# Designing a minibinder for a lipocalin-like domain

The target is a lipocalin-like domain-containing protein from Hyphomicrobiales. Its binding site spans strands and adjoining loops, mixing hydrophobic and charged side chains.

Target sequence: MLIAALTTVLFLPRIEATEFPRESIADIPNGVLEPFVGLWSVGFPEGEGMINGAPIASCAAPVTLNGSGNGTLTYLSPTGDEVAFELSAFSGRTTWLPVMGESLVAVWISTDEFYLYSVDLTTGRARWDNPHAYRRCL

Starting binder, 68 residues in three helices: MKKSFRDFIMDELREIREKLGSESTGYQNLVALFAAFDPEGASDAEKAAFLRFFRRRAESALRESRRR

Folding the sequences together gives this model.
Amino acid sequence: MLIAALTTVLFLPRIEATEFPRESIADIPNGVLEPFVGLWSVGFPEGEGMINGAPIASCAAPVTLNGSGNGTLTYLSPTGDEVAFELSAFSGRTTWLPVMGESLVAVWISTDEFYLYSVDLTTGRARWDNPHAYRRCL
Amino acid sequence: MKKSFRDFIMDELREIREKLGSESTGYQNLVALFAAFDPEGASDAEKAAFLRFFRRRAESALRESRRR
């Protein structure tokens, strides 16, 4: 019988908890409206060992994203609340800059999925450990 | 003196906060632009380009606040 008790901690659940993506996939341009346009469900990232909570918005009552004629992203919640955002990009991410309200950081996971992060105003960092997952409705 | 790029921008943000207020959308948008930049993986050239961009946005926000 071989004892390797010092190596029992080789199981690394922290790999799943290290971070969510901070850089969009290369195939989707950051800072442009068209990729965001559509109907979206809103929930949490999926994966083993991760929180897979109830959806915040379903495809039966989705978030609607549209482009306006002046180049803003219009966000319509399932409850009818509407916010307009200017989009900006300077690296591998899109920033959603509202006229009023909370600024957000978007990261493309696929053509049909992006993560949306809030910003910690005290640290000047996105909350990279707590995204909402936006998935395109068919 | 070893002030990082992050510390330098955070100092500028504190000065902007004093002028605009912590609840100002203009201030909060500048913080978010910096958060989305995420400088620890950025080259010196990227940092310089970001600084020019950041300062233009800051100037625009300060002008907007004076028009009130």
């Amino acid at each position: 019988m071989l004892i390797a008790a010092l190596t029992t901690v080789l199981f690394l659940p922290r790999i799943e908890a290290t971070e969510f993506p901070r850089e969009s996939i290369a195939d989707i341009p950051n800072g442009v409206l068209e990729p965001f346009v559509g109907l979206w469900s809103v929930g949490f990232p999926e994966g083993e060992g991760m929180i897979n909570g109830a959806p915040i918005a379903s495809c039966a009552a989705p978030v609607t994203l549209n482009g306006s004629g002046n180049g803003t992203l219009t966000y319509l919640s399932p409850t009818g609340d509407e916010v307009a955002f200017e989009l900006s990009a300077f690296s591998g991410r899109t920033t959603w800059l509202p006229v009023m309200g909370e600024s957000l950081v978007a990261v493309w996971i696929s053509t049909d999925e992006f993560y949306l992060y809030s910003v910690d105003l005290t640290t000047g960092r996105a909350r990279w450990d707590n995204p909402h997952a936006y998935r395109r409705c068919l | 003196m070893k002030k990082s790029f992050r510390d330098f921008i955070m100092d500028e943000l504190r000065e902007i906060r004093e002028k605009l207020g912590s609840e100002s959308t203009g201030y909060q948008n500048l913080v978010a632009l910096f958060a989305a930049f995420d400088p620890e993986g950025a080259s010196d050239a990227e940092k310089a380009a970001f600084l020019r961009f950041f300062r233009r946005r800051a100037e625009s926000a300060l002008r907007e606040s004076r028009r009130r």

All structures and binding effects here are computed and would need confirming by experiment. Each trial modifies the current lead, initially the starting binder.

## Trial 1

Problem: Binder Arg6 hydrogen-bonds to the target's Thr123 and Gly124 backbone, and Asn29 to its Pro98 backbone and Ser103. Binder Phe37 rests on target Phe90, and Glu40 pairs with target Arg125. What does Arg6Ala + Asn29Ala + Phe37Ile + Glu40Pro do?

Solution: The variant ranks far lower, with no reliable binding pose. Removing several polar side chains together probably costs too much.

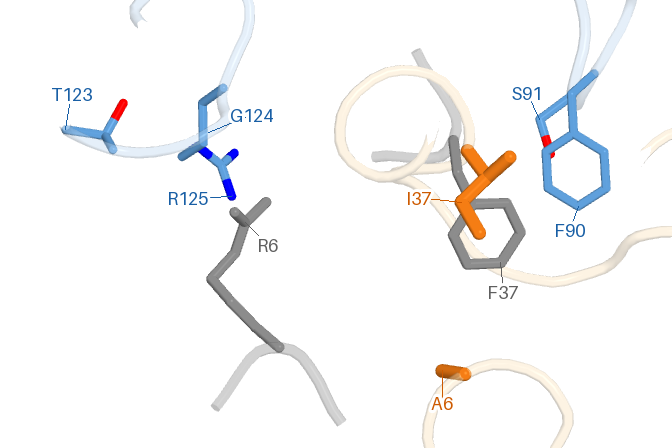
Phe37Ile and Arg6Ala near target Phe90 and Thr123–Arg125, with old side chains gray, new ones orange and target residues blue. Each close-up shows one of several predicted models, with close polar atoms joined by dashes; the text goes by what most predictions agree on, which may be fewer bonds.

## Trial 2

Problem: Binder Leu33 contacts target Thr95 and Leu97, Phe34 grazes target Gly124, and Phe50 and Phe53 meet target Phe90. How does Leu33Ala + Phe34Gln + Phe50Ile + Phe53Met fare?

Solution: Predicted affinity decreases sharply, and the binder's placement becomes uncertain. Losing aromatic rings and hydrophobic bulk may undermine both interface and fold.

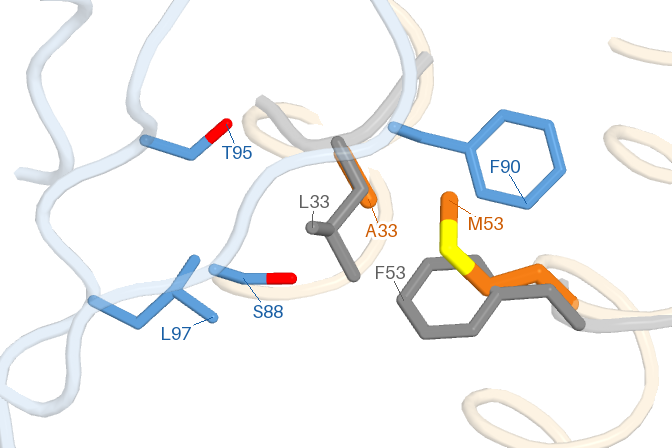
Leu33Ala and Phe53Met, overlaid on the earlier pose, near target Phe90, Thr95 and Leu97.

## Trial 3

Problem: What follows from Met10Arg + Gln28Ala + Ala32Ser + Arg57Ser? Binder Met10 lies against target Thr123 and Gly124, and Gln28 against target Leu121. Binder Ala32 skims the strands, while Arg57 forms a salt bridge with target Glu86.

Solution: This design ranks much lower and lacks a dependable pose. Serine cannot sustain the salt bridge, one possible cause among several.

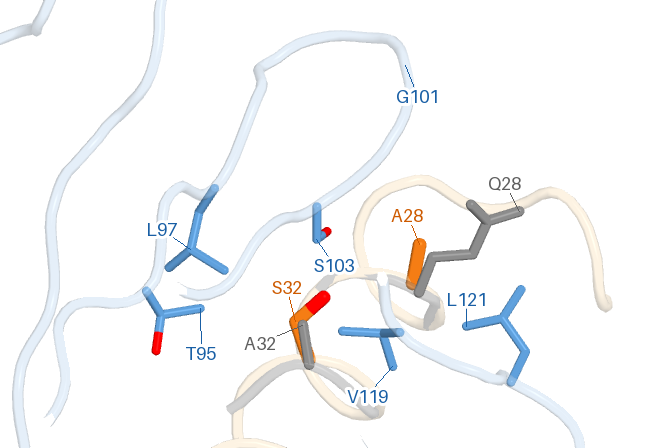
Ala32Ser and Gln28Ala, overlaid on the earlier pose, near target Ser103, Val119 and Leu121.

## Trial 4

Problem: Binder Arg6 bonds to the target's Thr123–Gly124 backbone, and binder Asp38 pairs with target Arg22. What is the effect of Arg6His + Asp38Glu?

Solution: Predicted affinity decreases greatly. His6 keeps the Thr123 bond but not the Gly124 bond. Glu38 retains Arg22 and adds a hydrogen bond to target Trp128, while binder Glu40 loses target Arg125. These losses may outweigh the gain.

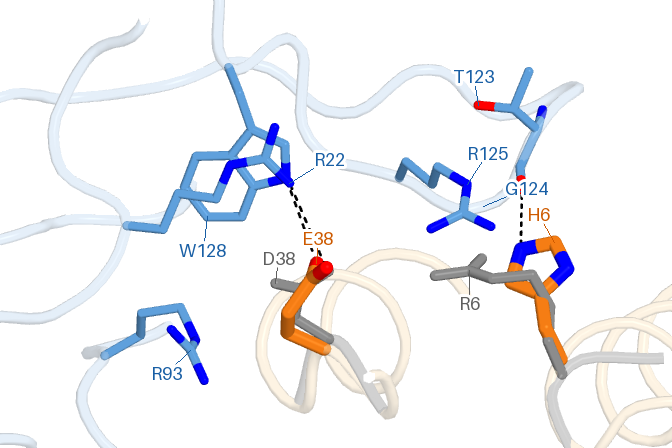
Asp38Glu and Arg6His near target Arg22, Thr123, Gly124 and Trp128.

## Trial 5

Problem: Binder Tyr27 and Phe34 only brush target Leu121 and Gly124, respectively. How does Tyr27Asn + Phe34Leu compare?

Solution: The ranking is essentially unchanged, and the current lead stays. Neither new residue holds a steady contact. Binder Thr25 gains target Pro98 and Gly101 as binder Met10 leaves Thr123 and Gly124, perhaps an even trade.

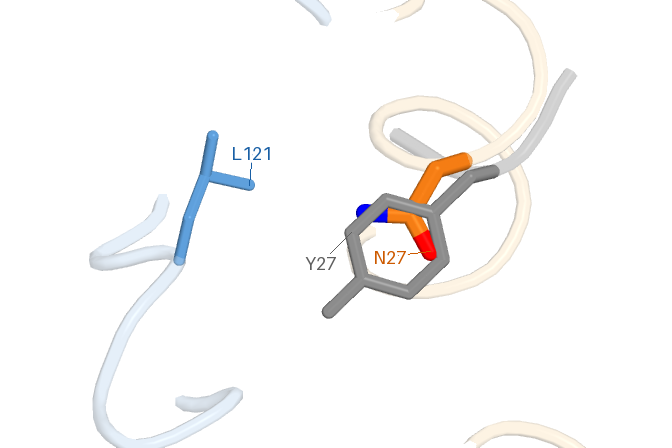
Tyr27Asn near target Leu121.

## Trial 6

Problem: Binder Met10 meets target Thr123 and Gly124, Val31 touches target Leu121, Ala32 lightly contacts target Val105 and Val119, and Arg57 pairs with target Glu86. What does Met10Thr + Val31Phe + Ala32Tyr + Arg57Asn bring?

Solution: It ranks far lower, and no convincing pose emerges. The new rings may crowd helix 2 off the strands, and asparagine lacks the charge to pair with Glu86.

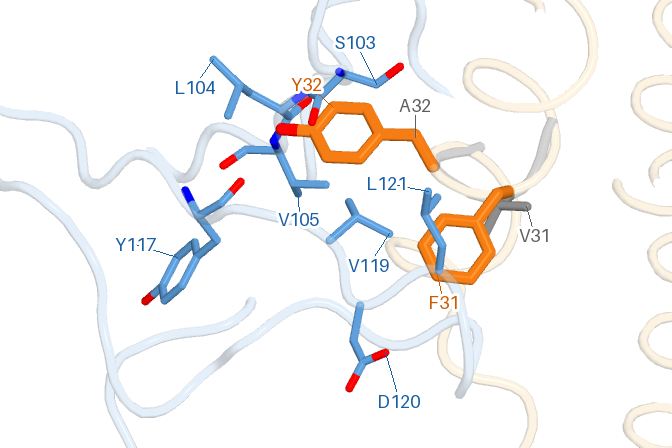
Ala32Tyr and Val31Phe, overlaid on the earlier pose, near target Val105, Val119 and Leu121.

## Trial 7

Problem: How does the binder respond to Arg6Tyr + Phe34Gln + Ala35Ser + Glu46Ile? Its Arg6 and Phe34 adjoin target Gly124, Ala35 nestles against target Val119 and Arg125, and Glu46 has no lasting contact.

Solution: A large decrease in predicted affinity follows, leaving the pose unresolved. Losing Arg6's hydrogen bonds or placing a hydroxyl against Val119 could contribute.

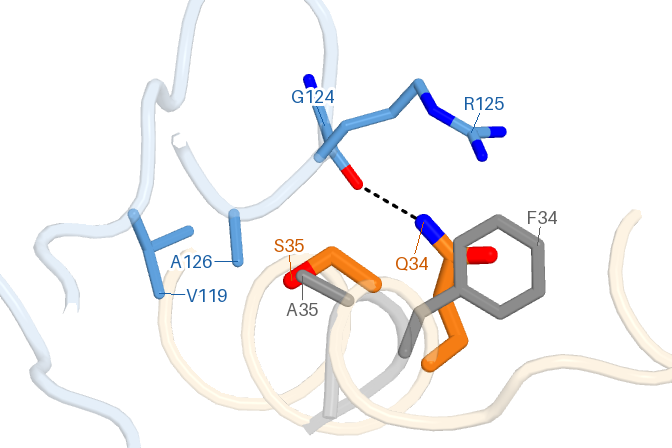
Ala35Ser and Phe34Gln near target Val119, Gly124 and Arg125.

## Trial 8

Problem: Binder Val31 contacts target Leu121, while binder Phe37 leans on target Phe90 and bonds through its backbone to target Arg93. What happens with Val31Ile + Phe37Glu?

Solution: The pair ranks much lower, without a trustworthy pose. A charge beside hydrophobic Phe90 seems likelier to hurt than isoleucine's extra carbon, though neither is tested alone.

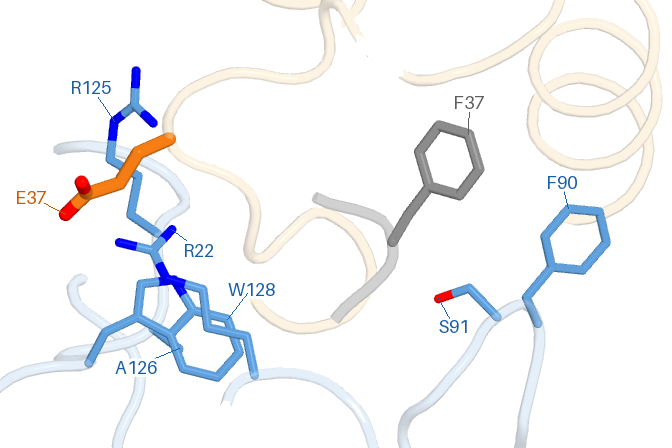
Phe37Glu, overlaid on the earlier pose, near target Phe90 and Ser91.

## Trial 9

Problem: Binder Gln28 touches target Leu121, and Asn29 engages target Leu97, Pro98 and Ser103. Binder Phe34 skirts target Gly124, and Phe37 meets target Phe90. Where does Gln28Val + Asn29His + Phe34His + Phe37Met rank?

Solution: It ranks lower. The new residues preserve most contacts, but His29 lacks the Ser103 hydrogen bond, and binder Arg6 loses its bond to Gly124. Similar packing apparently cannot compensate.

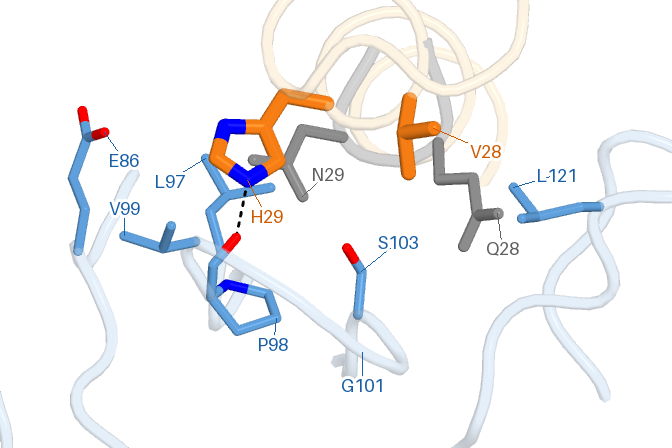
Asn29His and Gln28Val near target Leu97, Pro98, Ser103 and Leu121.

## Trial 10

Problem: Binder Arg6 bonds to the target's Thr123–Gly124 backbone. On helix 2, Gln28, Leu33 and Ala35 contact target Leu121, Leu97 and Val119, respectively. What comes of Arg6Leu + Gln28Met + Leu33Pro + Ala35Val?

Solution: Predicted affinity decreases steeply, with no credible pose. Proline probably distorts the helix, and leucine's side chain cannot donate hydrogen bonds.

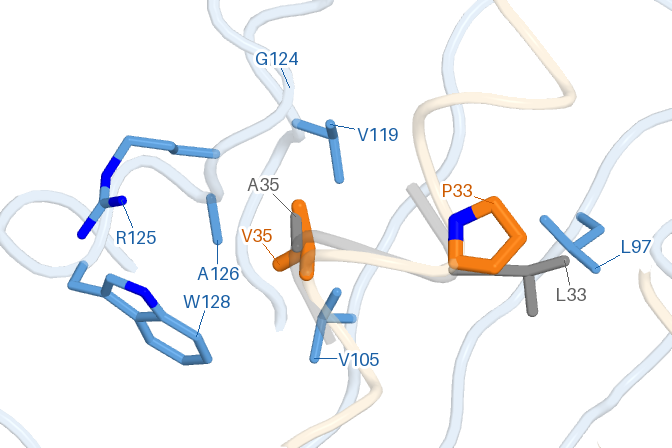
Ala35Val and Leu33Pro near target Leu97, Val119 and Arg125.

## Trial 11

Problem: Binder Met10 rests on target Thr123 and Gly124. Binder Phe34 and Ala49 graze target Gly124 and Phe90, respectively, and Arg68 makes no steady contact. What does Met10Arg + Phe34Leu + Ala49Lys + Arg68Gln do?

Solution: The variant ranks higher and becomes the current lead, carrying all four replacements forward. Only Lys49 among them contacts the target steadily, lying against Phe90. Binder Asp38 gains a backbone bond to target Ser91 and Phe53 reaches target Ser88, although the Arg6–Gly124 and Phe37–Arg93 bonds disappear. Lysine's long hydrocarbon stem may help cover Phe90, but its contribution is not isolated.

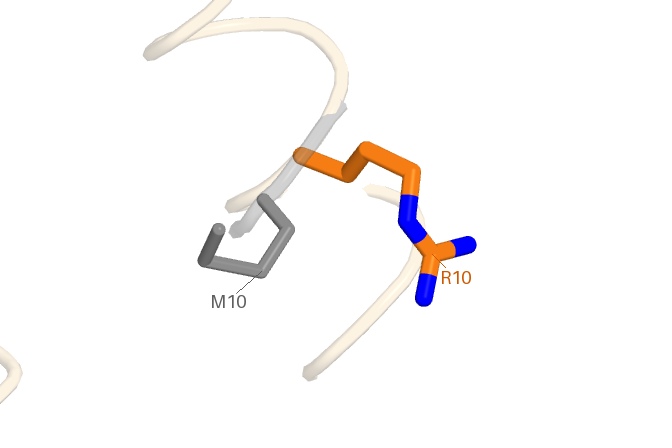
Met10Arg, with the old binder overlaid on the new pose and no target residue near enough to draw.

## Trial 12

Problem: Binder Ala36 touches target Val105 and bonds through its backbone to target Arg93. Binder Phe53 spans target Ser88, Phe90 and Leu97. How does Ala36Gly + Phe53Lys fare?

Solution: Predicted affinity decreases markedly. Gly36 loses the bond and the Val105 packing, Lys53 keeps only Phe90, and binder Leu33 leaves Leu97. Removing a methyl group and a ring probably loosens the hydrophobic fit.

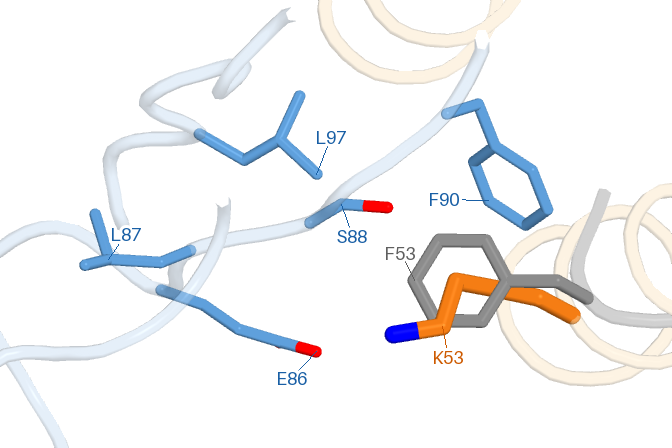
Phe53Lys near target Ser88, Phe90 and Leu97.

## Trial 13

Problem: Binder Leu33, Ala36, Phe37 and Phe53 together cover target Phe90, Thr95, Leu97 and Val105. What results from Leu33Tyr + Ala36Leu + Phe37Tyr + Phe53Leu?

Solution: The design ranks far lower, its docking uncertain. The side chains remain largely hydrophobic, suggesting that shape matters too, and leucine may overfill Ala36's space.

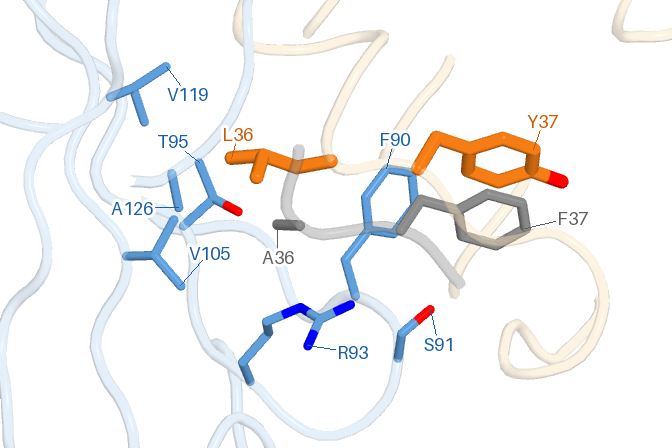
Ala36Leu and Phe37Tyr near target Phe90, Arg93 and Val105.

## Trial 14

Problem: Neither Asp11 in the binder's first helix nor Pro39 in its loop touches the target steadily. What is the effect of Asp11Glu + Pro39Ala?

Solution: Predicted affinity increases, and both replacements enter the current lead. Neither makes a lasting contact, but binder Arg6 regains its bond to target Gly124. The effect may be indirect, since glutamate suits helices better than aspartate and alanine frees the loop's backbone.

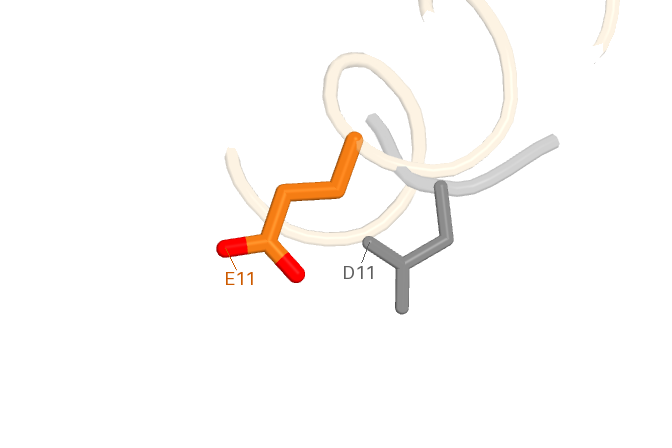
Asp11Glu, with no target residue near enough to draw.

## Trial 15

Problem: Binder Gln28 contacts target Leu121, while binder Asn29 sits on target Leu97 and hydrogen-bonds to Pro98 and Ser103. How does Gln28Asn + Asn29Tyr compare?

Solution: It ranks much lower, and no pose is well supported. Tyrosine probably cannot reproduce asparagine's compact hydrogen bonding, and the shorter Asn28 may miss Leu121.

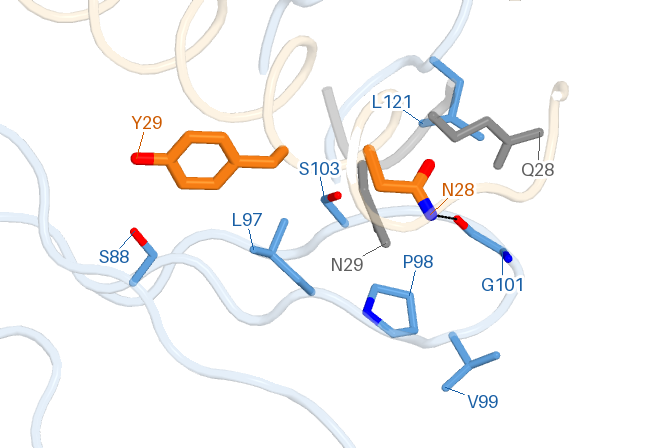
Asn29Tyr and Gln28Asn near target Pro98, Ser103 and Leu121.

## Trial 16

Problem: Binder Gln28 lies against target Leu121, and binder Phe50 against target Phe90. What follows from Gln28Phe + Phe50Tyr?

Solution: Predicted affinity decreases heavily, with the binding arrangement left in doubt. A bulky ring at 28 or a buried hydroxyl at 50 could be responsible.

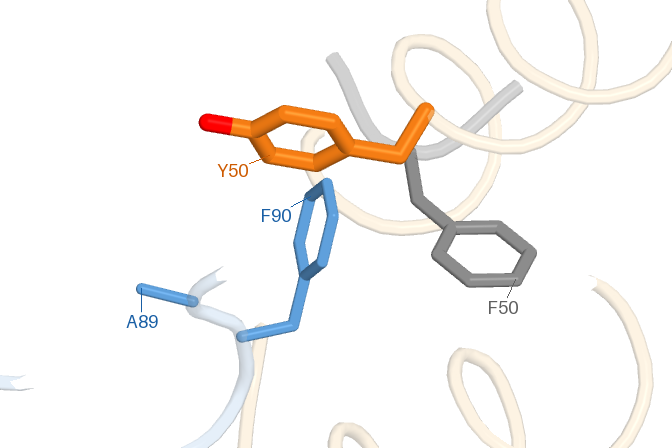
Phe50Tyr, overlaid on the earlier pose, near target Ala89 and Phe90.

## The final design and what the target favors

The best design comes from trial 14 and carries Met10Arg + Asp11Glu + Phe34Leu + Pro39Ala + Ala49Lys + Arg68Gln. It ranks far higher than the start, with a confidently predicted interface.

Final sequence: MKKSFRDFIREELREIREKLGSESTGYQNLVALLAAFDAEGASDAEKAKFLRFFRRRAESALRESRRQ

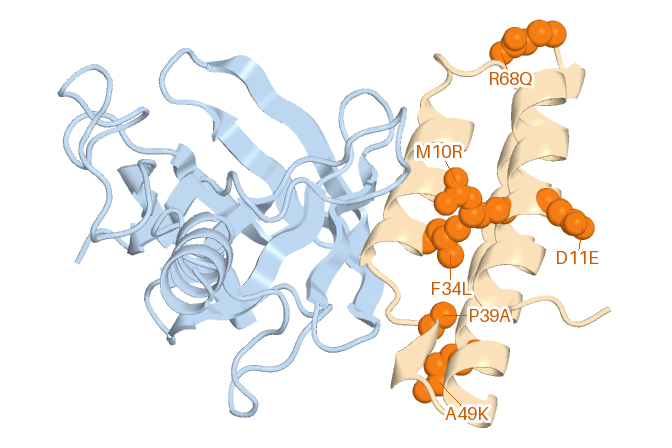
The final complex, with the target pale blue, the binder pale orange and side chains that differ from the start as orange spheres.

The predictions favor hydrophobic cover for target Phe90 and Leu97, supplied by binder Leu33, Phe37, Phe50, Phe53 and the stem of Lys49. Helix 2 appears to need small residues at 32, 35 and 36, facing target Val105 and Val119, with medium-sized Gln28 and Val31 against target Leu121.

The favored polar contacts are binder Asn29 with target Pro98 and Ser103, Thr25 with the target's Gly101 backbone, Arg6 with its Gly124 backbone, and Arg57 with its Glu86.

Because replacements come in groups, single-position preferences remain inferences. Still, the predictions argue against bulky rings at binder positions 28, 29, 31 and 32, proline within helix 2, charges replacing Phe37 or Phe53, and removal of the polar anchors. They favor keeping this central interface and varying its periphery.